Student: The target is a DUF134 domain-containing protein from a Euryarchaeota archaeon.

Target sequence: MENMLNRRKGRPPTAKRVTYNYLPREFYVEGAVESVVLDVFELEALRLVDCEGLSLQGAAERMGTSRSTVWRLLRRGRRKLADAVVHGKRIVLKGR

Starting binder: SKEERREELLRQIREVKRKMMKVLEDMIEEADERLMRGEGVRMSFLPGGLIFKGKRDYAEEIAKLQEELEKLERELREVES

This is the structural model for those sequences.
Amino acid sequence: MENMLNRRKGRPPTAKRVTYNYLPREFYVEGAVESVVLDVFELEALRLVDCEGLSLQGAAERMGTSRSTVWRLLRRGRRKLADAVVHGKRIVLKGR
Amino acid sequence: SKEERREELLRQIREVKRKMMKVLEDMIEEADERLMRGEGVRMSFLPGGLIFKGKRDYAEEIAKLQEELEKLERELREVES
């Protein structure tokens, strides 16, 4: 499995899937004094389910984990995004 | 007084933010229910605004609250200037 640090990654379509490589990022909010730290696995769950529309099972298969783990990551990620939007917080990706 | 007006605006801003959080929490709970039934869900609160088609028009509810919040924040800046 590829390392998420400093590389964006796609894989050819085969029996296995390529994890998206997230670069360290933050979303700027002018005047923000607080940050919300979003785990890269929370972000991956959000991408697969909320952006791409996969089921929990489909996302779990792509991430190599369980449906319950994806569900927990997704709920935490969604609440963090809501918190950041409502309270004007900076979003910082946690990763290597 | 100016200070009394400032404190009232701050109270109103906090209340609008609480309402926004409630709307978003309701939306998240509905999305969870759909996922538990095996349905596809599309949702975003990132750039481009709020996206989710549910039992309520969450995007419209948030847009109204955001407009109210912007007005209150503008008034607060005027009081503090």
């Amino acid at each position: 499995m590829e390392n998420m640090l400093n590389r964006r990654k796609g894989r050819p379509p085969t029996a296995k899937r390529v994890t998206y490589n997230y670069l360290p990022r933050e979303f700027y909010v002018e005047g923000a004094v607080e940050s919300v730290v979003l785990d890269v696995f929370e972000l991956e769950a959000l991408r697969l389910v909320d952006c791409e529309g996969l089921s929990l099972q489909g996302a779990a298969e792509r991430m190599g984990t369980s449906r319950s783990t994806v569900w927990r990551l997704l709920r935490r990620g969604r609440r963090k995004l809501a918190d950041a939007v409502v309270h004007g917080k900076r979003i910082v990706l946690k990763g290597r | 007084s100016k200070e009394e007006r400032r404190e009232e605006l701050l109270r109103q801003i906090r209340e609008v933010k609480r309402k926004m959080m409630k709307v978003l929490e309701d939306m998240i709970e509905e999305a969870d229910e759909r996922l538990m039934r095996g349905e596809g869900v599309r949702m975003s609160f990132l750039p481009g605004g709020l996206i989710f088609k549910g039992k309520r028009d969450y995007a419209e509810e948030i847009a109204k609250l955001q407009e109210e919040l912007e007005k209150l924040e503008r008034e607060l800046r005027e009081v503090e200037s």

Tutor: All structures and effects on binding here are computed predictions, not measurements.

Student: Does changing the binder's Leu35 to Met and Met36 to Asp weaken binding?

Tutor: Yes, the prediction is far weaker. Leu35 packs against the target's Val49 and Leu56, and Met36 grazes its Trp71. The variant has no reliable placement, and either change could be responsible.

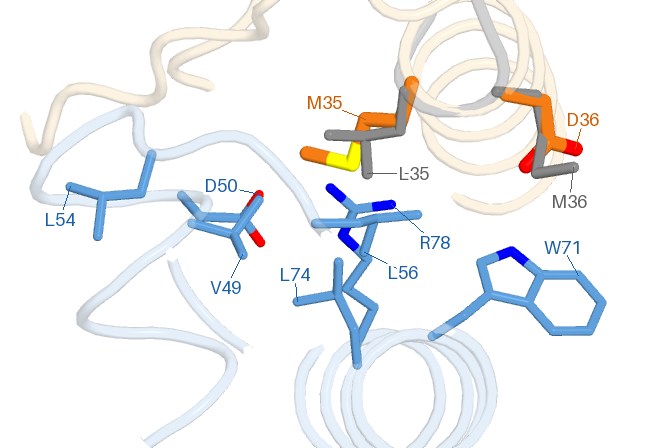
Leu35 to Met and Met36 to Asp, overlaid on the baseline pose near target Val49, Leu56 and Trp71, with old side chains gray, new ones orange and target residues blue. Dashes in these pictures mark polar contacts in a single prediction; the text follows the consensus of the predictions, so the two can differ.

Student: Would Arg42 to Glu with Leu46 to Phe be an upgrade?

Tutor: No, a large predicted downgrade, with no clear pose. Arg42 brushes the target's Asp50, Cys51 and Glu52, while Leu46 has no steady contact. Glutamate might be repelled by that acidic patch, though the pairing obscures the cause.

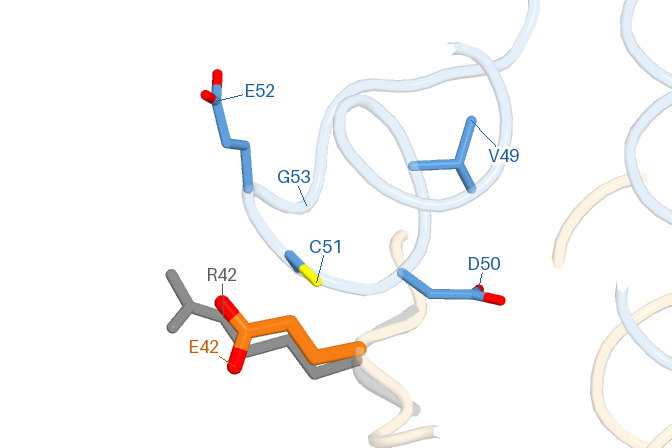
Arg42 to Glu, overlaid on the baseline pose near target Asp50, Cys51 and Glu52.

Student: Is Glu29 to Ser with Leu35 to Val stronger, weaker or unchanged?

Tutor: Much weaker, as modelled, and its position is uncertain. Serine cannot keep Glu29's salt bridge to target Arg75, and valine has less reach toward target Val49 and Leu56. Either could matter.

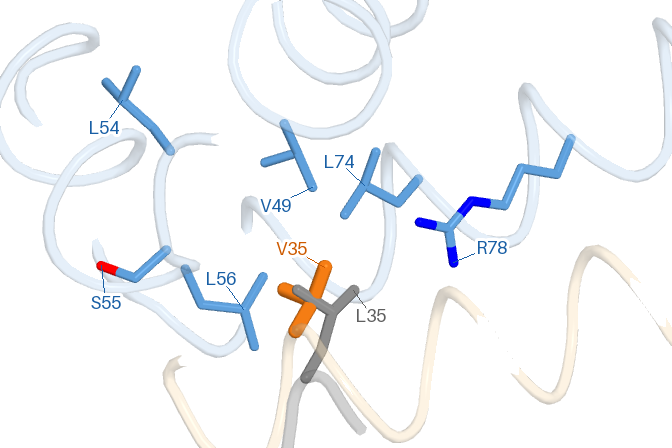
Leu35 to Val near target Val49 and Leu56.

Student: Is Glu29 to Leu a gain, a loss or neutral?

Tutor: A predicted loss, without a dependable pose. Leucine has no charge to pair with target Arg75, suggesting that the salt bridge helps this baseline.

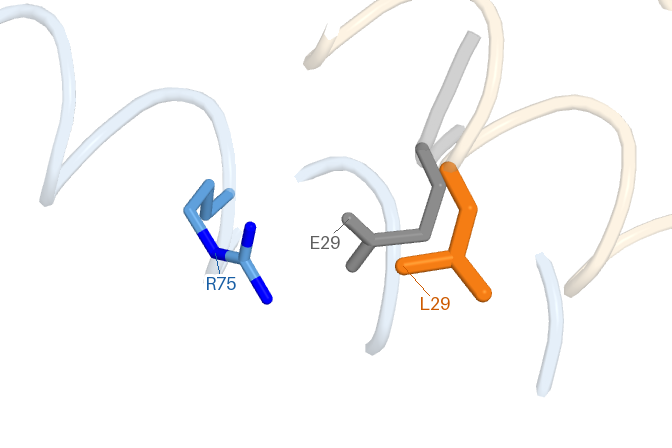
Glu29 to Leu near target Arg75.

Student: After Ala31 to Trp, does binding go down?

Tutor: Yes, sharply, in the prediction. Ala31 only just reaches target Arg78. The variant finds no convincing placement, perhaps because the bulky ring crowds the interface.

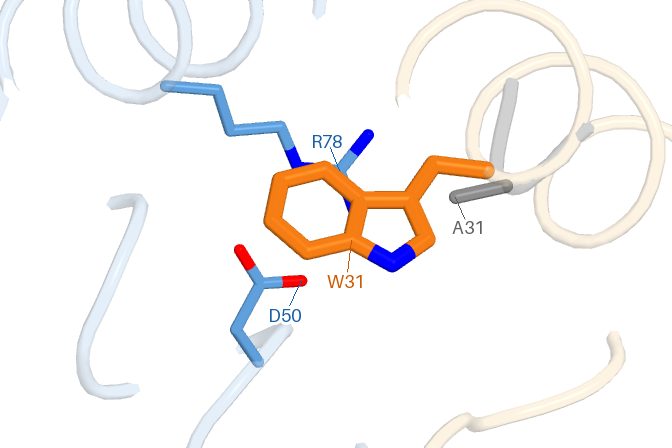
Ala31 to Trp, overlaid on the baseline pose near target Asp50 and Arg78.

Student: Does Asp32 to Ala make a weaker binder?

Tutor: Yes, far weaker by prediction. Asp32 hydrogen-bonds to target Trp71 and forms salt bridges with target Arg75 and Arg78. Alanine can do neither, which probably explains why no pose holds.

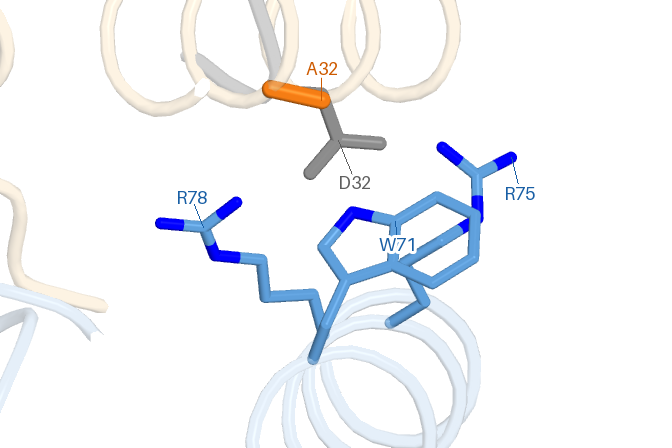
Asp32 to Ala, overlaid on the baseline pose near target Trp71, Arg75 and Arg78.

Student: Suppose we swap Glu25 to Arg. An upgrade?

Tutor: No, a steep computed downgrade. Glu25 forms a salt bridge with target Arg79. Reversing the charge likely turns attraction into repulsion, and the placement becomes unreliable.

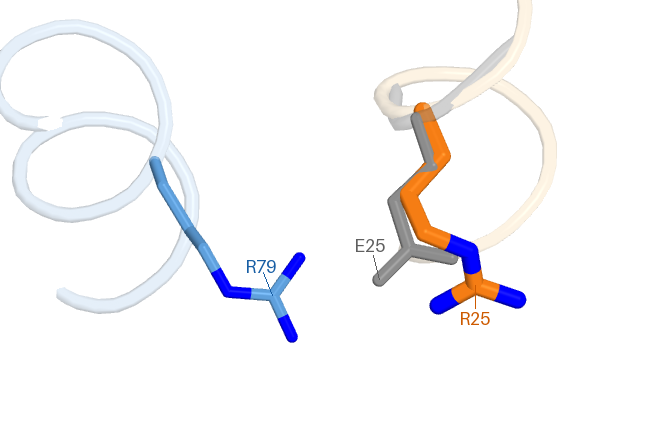
Glu25 to Arg near target Arg79.

Student: Where does Met36 to Ser belong: stronger, weaker or no change?

Tutor: Predicted to be much weaker, with no settled pose. Met36's faint contact with target Trp71 hardly explains so large an effect.

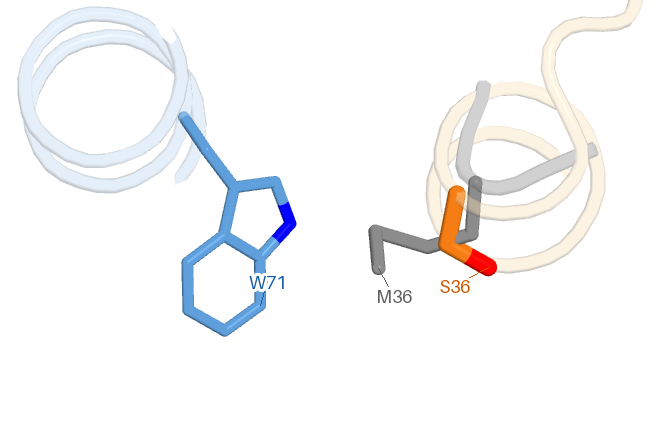
Met36 to Ser, overlaid on the baseline pose near target Trp71.

Student: Gain, loss or neutral for Ala31 to Leu with Met36 to Arg?

Tutor: A large predicted loss. The original residues lightly touch target Arg78 and Trp71, respectively, and the variant cannot be placed with confidence. Crowding at 31 or positive charge near the target's arginines could contribute.

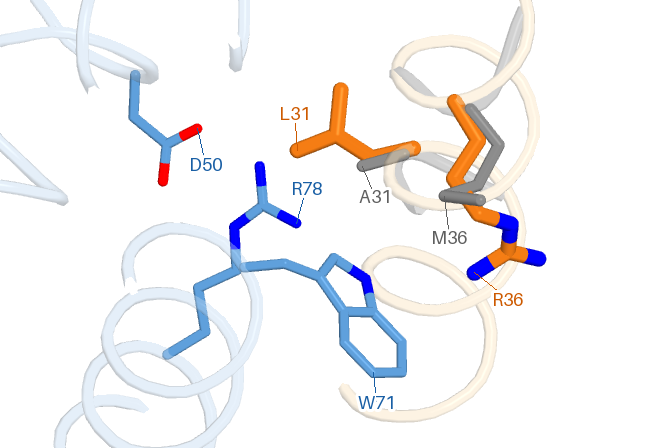
Ala31 to Leu and Met36 to Arg, overlaid on the baseline pose near target Trp71 and Arg78.

Student: Does binding fall with Lys17 to Trp and Met21 to Ile?

Tutor: Yes, it is expected to fall steeply, leaving no clear pose. Both original residues rest on target Val86, and Met21 also meets target Asp83 and His87. Their flexible chains may fit better than a rigid ring and a branched chain.

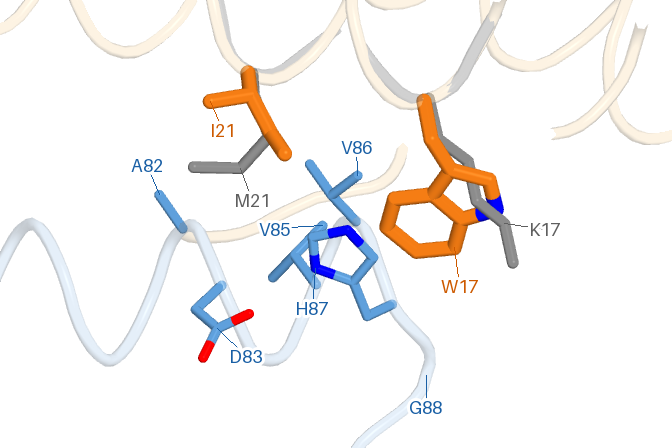
Lys17 to Trp and Met21 to Ile, overlaid on the baseline pose near target Asp83, Val86 and His87.

Student: Do Gly40 to Arg and Leu50 to Tyr weaken the binder?

Tutor: No, they are predicted to strengthen it. In the binder's loop, Gly40 skims target Gly53, whereas Arg40 packs against it. Binder position 50 has no steady contact either way. The added packing may help, but the changes aren't separated. Both enter the baseline.

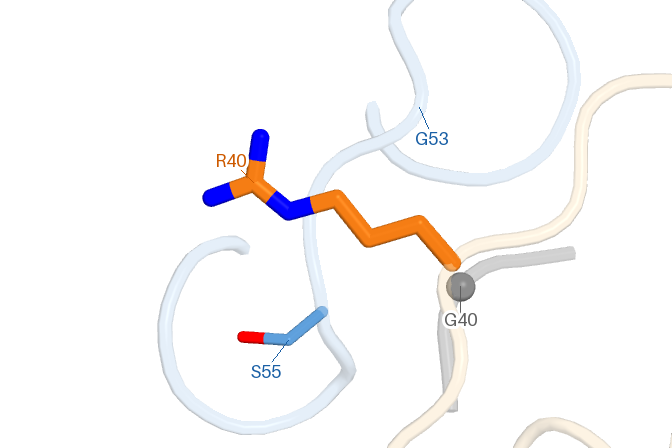
Gly40 to Arg near target Gly53 and Ser55.

Student: Would Asp32 to Phe with Pro47 to Leu be an upgrade?

Tutor: No, a major predicted downgrade, with an uncertain pose. Phenylalanine cannot keep Asp32's hydrogen bond to target Trp71 or its salt bridge to target Arg75. Pro47 has no steady contact, though replacing it could alter the loop.

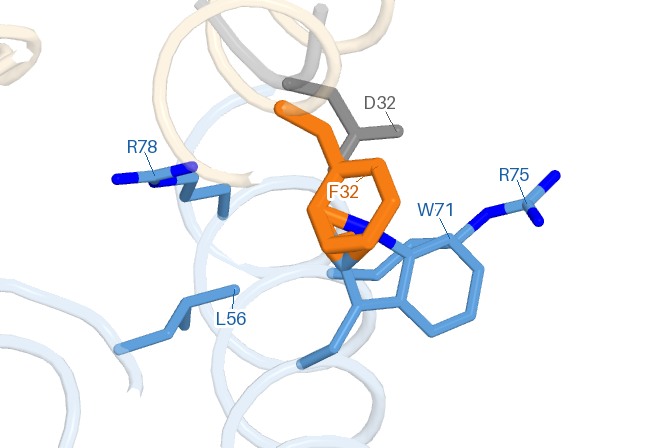
Asp32 to Phe near target Trp71, Arg75 and Arg78.

Student: Stronger, weaker or unchanged for Asp26 to Glu with Phe45 to Ile?

Tutor: Stronger, as computed. Ile45 packs against target Arg78, Leu81 and Ala82, just as Phe45 does, and position 26 makes no steady contact with either residue. The binder's Pro47 now reaches target Val85, so the loop may sit better, though neither change can take the credit alone. Both join the baseline.

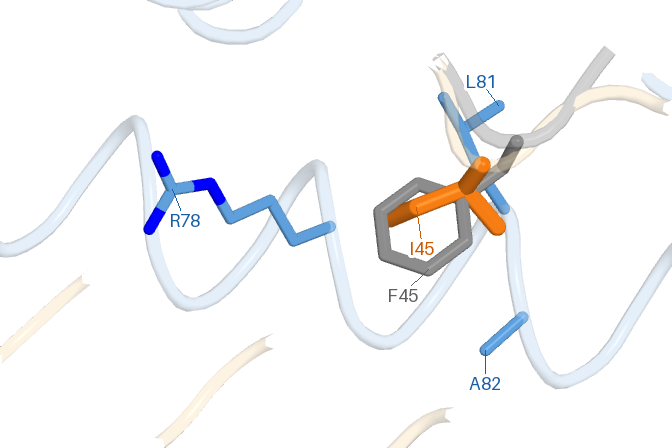
Phe45 to Ile near target Arg78, Leu81 and Ala82.

Student: How would you label Asp32 to Pro?

Tutor: A heavy predicted loss, with no reliable placement. Proline gives up Asp32's salt bridge to target Arg75 and may also distort the binder's first helix.

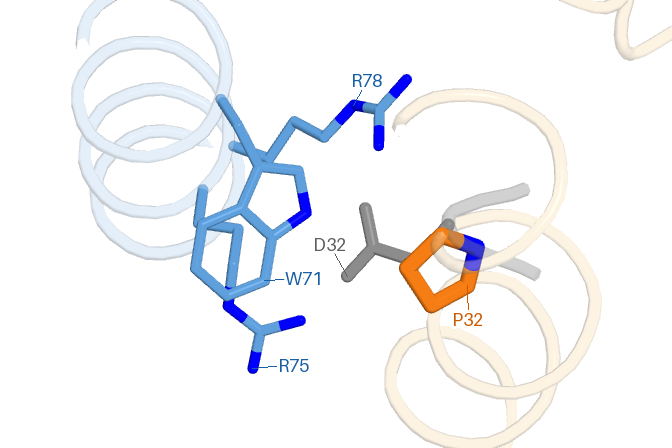
Asp32 to Pro, overlaid on the baseline pose near target Trp71, Arg75 and Arg78.

Student: After Met36 to Ala and Leu46 to Phe, does binding drop?

Tutor: Yes, predicted binding drops. Met36 now packs on target Trp71, as does Ala36. Leu46 meets target Leu81, and Phe46 adds target Val85 and Ile91. These contacts don't explain the decline, although alanine offers tryptophan less surface.

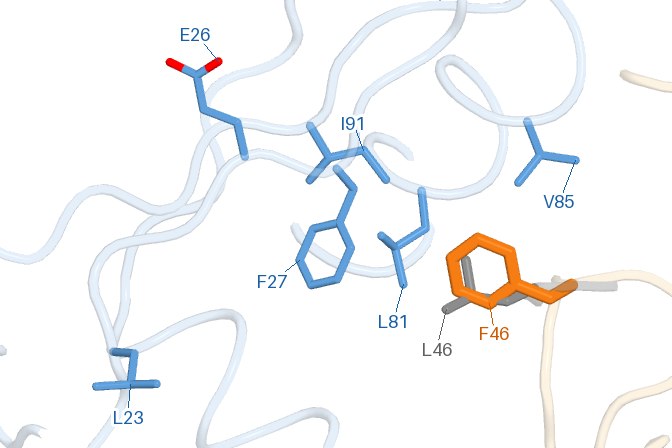
Leu46 to Phe near target Leu81, Val85 and Ile91.

Student: Does Leu24 to Phe make it weaker?

Tutor: No, stronger in the prediction. Leu24, in the first helix, packs on target Ala82, while Phe24 also covers target Val85 and Val86. The larger ring probably fills this hydrophobic patch better. This becomes the baseline.

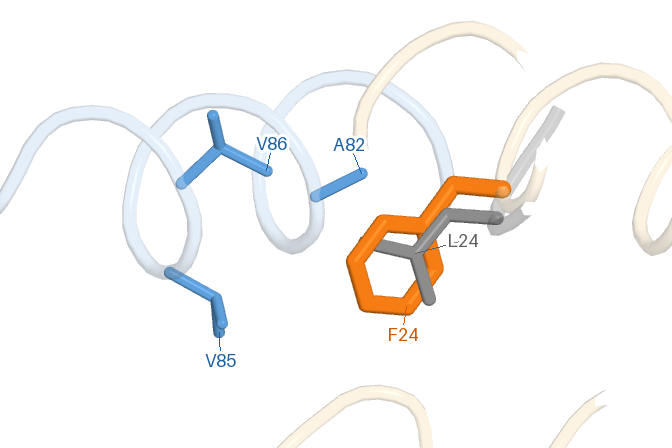
Leu24 to Phe near target Ala82, Val85 and Val86.

Student: Is Glu25 to Phe with Asp32 to Leu an upgrade?

Tutor: No, a severe predicted downgrade, without a credible pose. Glu25 pairs with target Arg79, and Asp32 with target Arg78 and Trp71. Hydrophobic replacements cannot supply those salt bridges or the hydrogen bond.

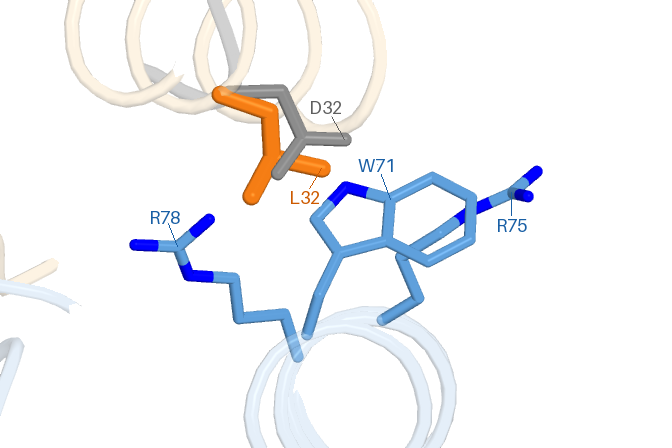
Asp32 to Leu, overlaid on the baseline pose near target Trp71, Arg75 and Arg78.

Student: Which design is best overall?

Tutor: The one carrying Leu24 to Phe, Asp26 to Glu, Gly40 to Arg, Phe45 to Ile and Leu50 to Tyr. It is predicted to bind far better than the start, with a confidently modelled interface.

Its sequence: SKEERREELLRQIREVKRKMMKVFEEMIEEADERLMRGERVRMSILPGGYIFKGKRDYAEEIAKLQEELEKLERELREVES

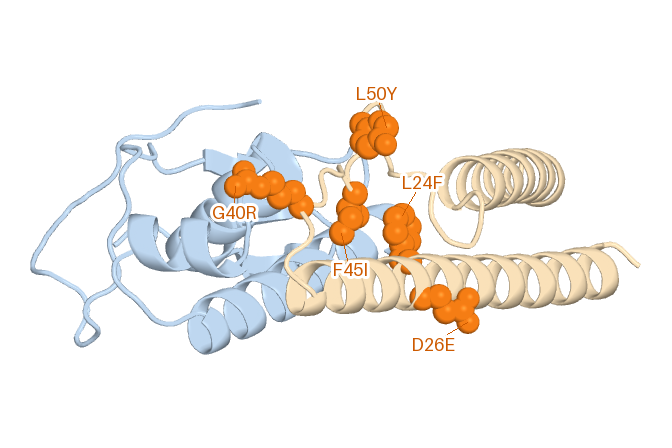
The whole final complex, with the target pale blue, the binder pale orange and side chains that differ from the start as orange spheres.

Student: So what does this target want from a binder?

Tutor: The predictions favor acidic residues facing its arginines: Glu25 for target Arg79, and Asp32 for target Arg78 and Trp71. Glu29 helps at the start, though its salt bridge is absent from the best design.

They also favor hydrophobic cover for the target's Leu81, Ala82, Val85 and Val86, supplied by the binder's Met20, Met21, Phe24, Ile45 and Leu46. Phe24 is the only improvement isolated to one change. The binder's Ile28 packs on target Arg78, and its Leu35 on target Val49 and Leu56. In the binder's loop, Met43 makes a backbone hydrogen bond with target Asp50, while Arg40 and Arg42 lie against target Gly53.

The predictions argue against removing or reversing those negative charges, adding bulk at binder position 31, or replacing Met36, even though its contact looks modest.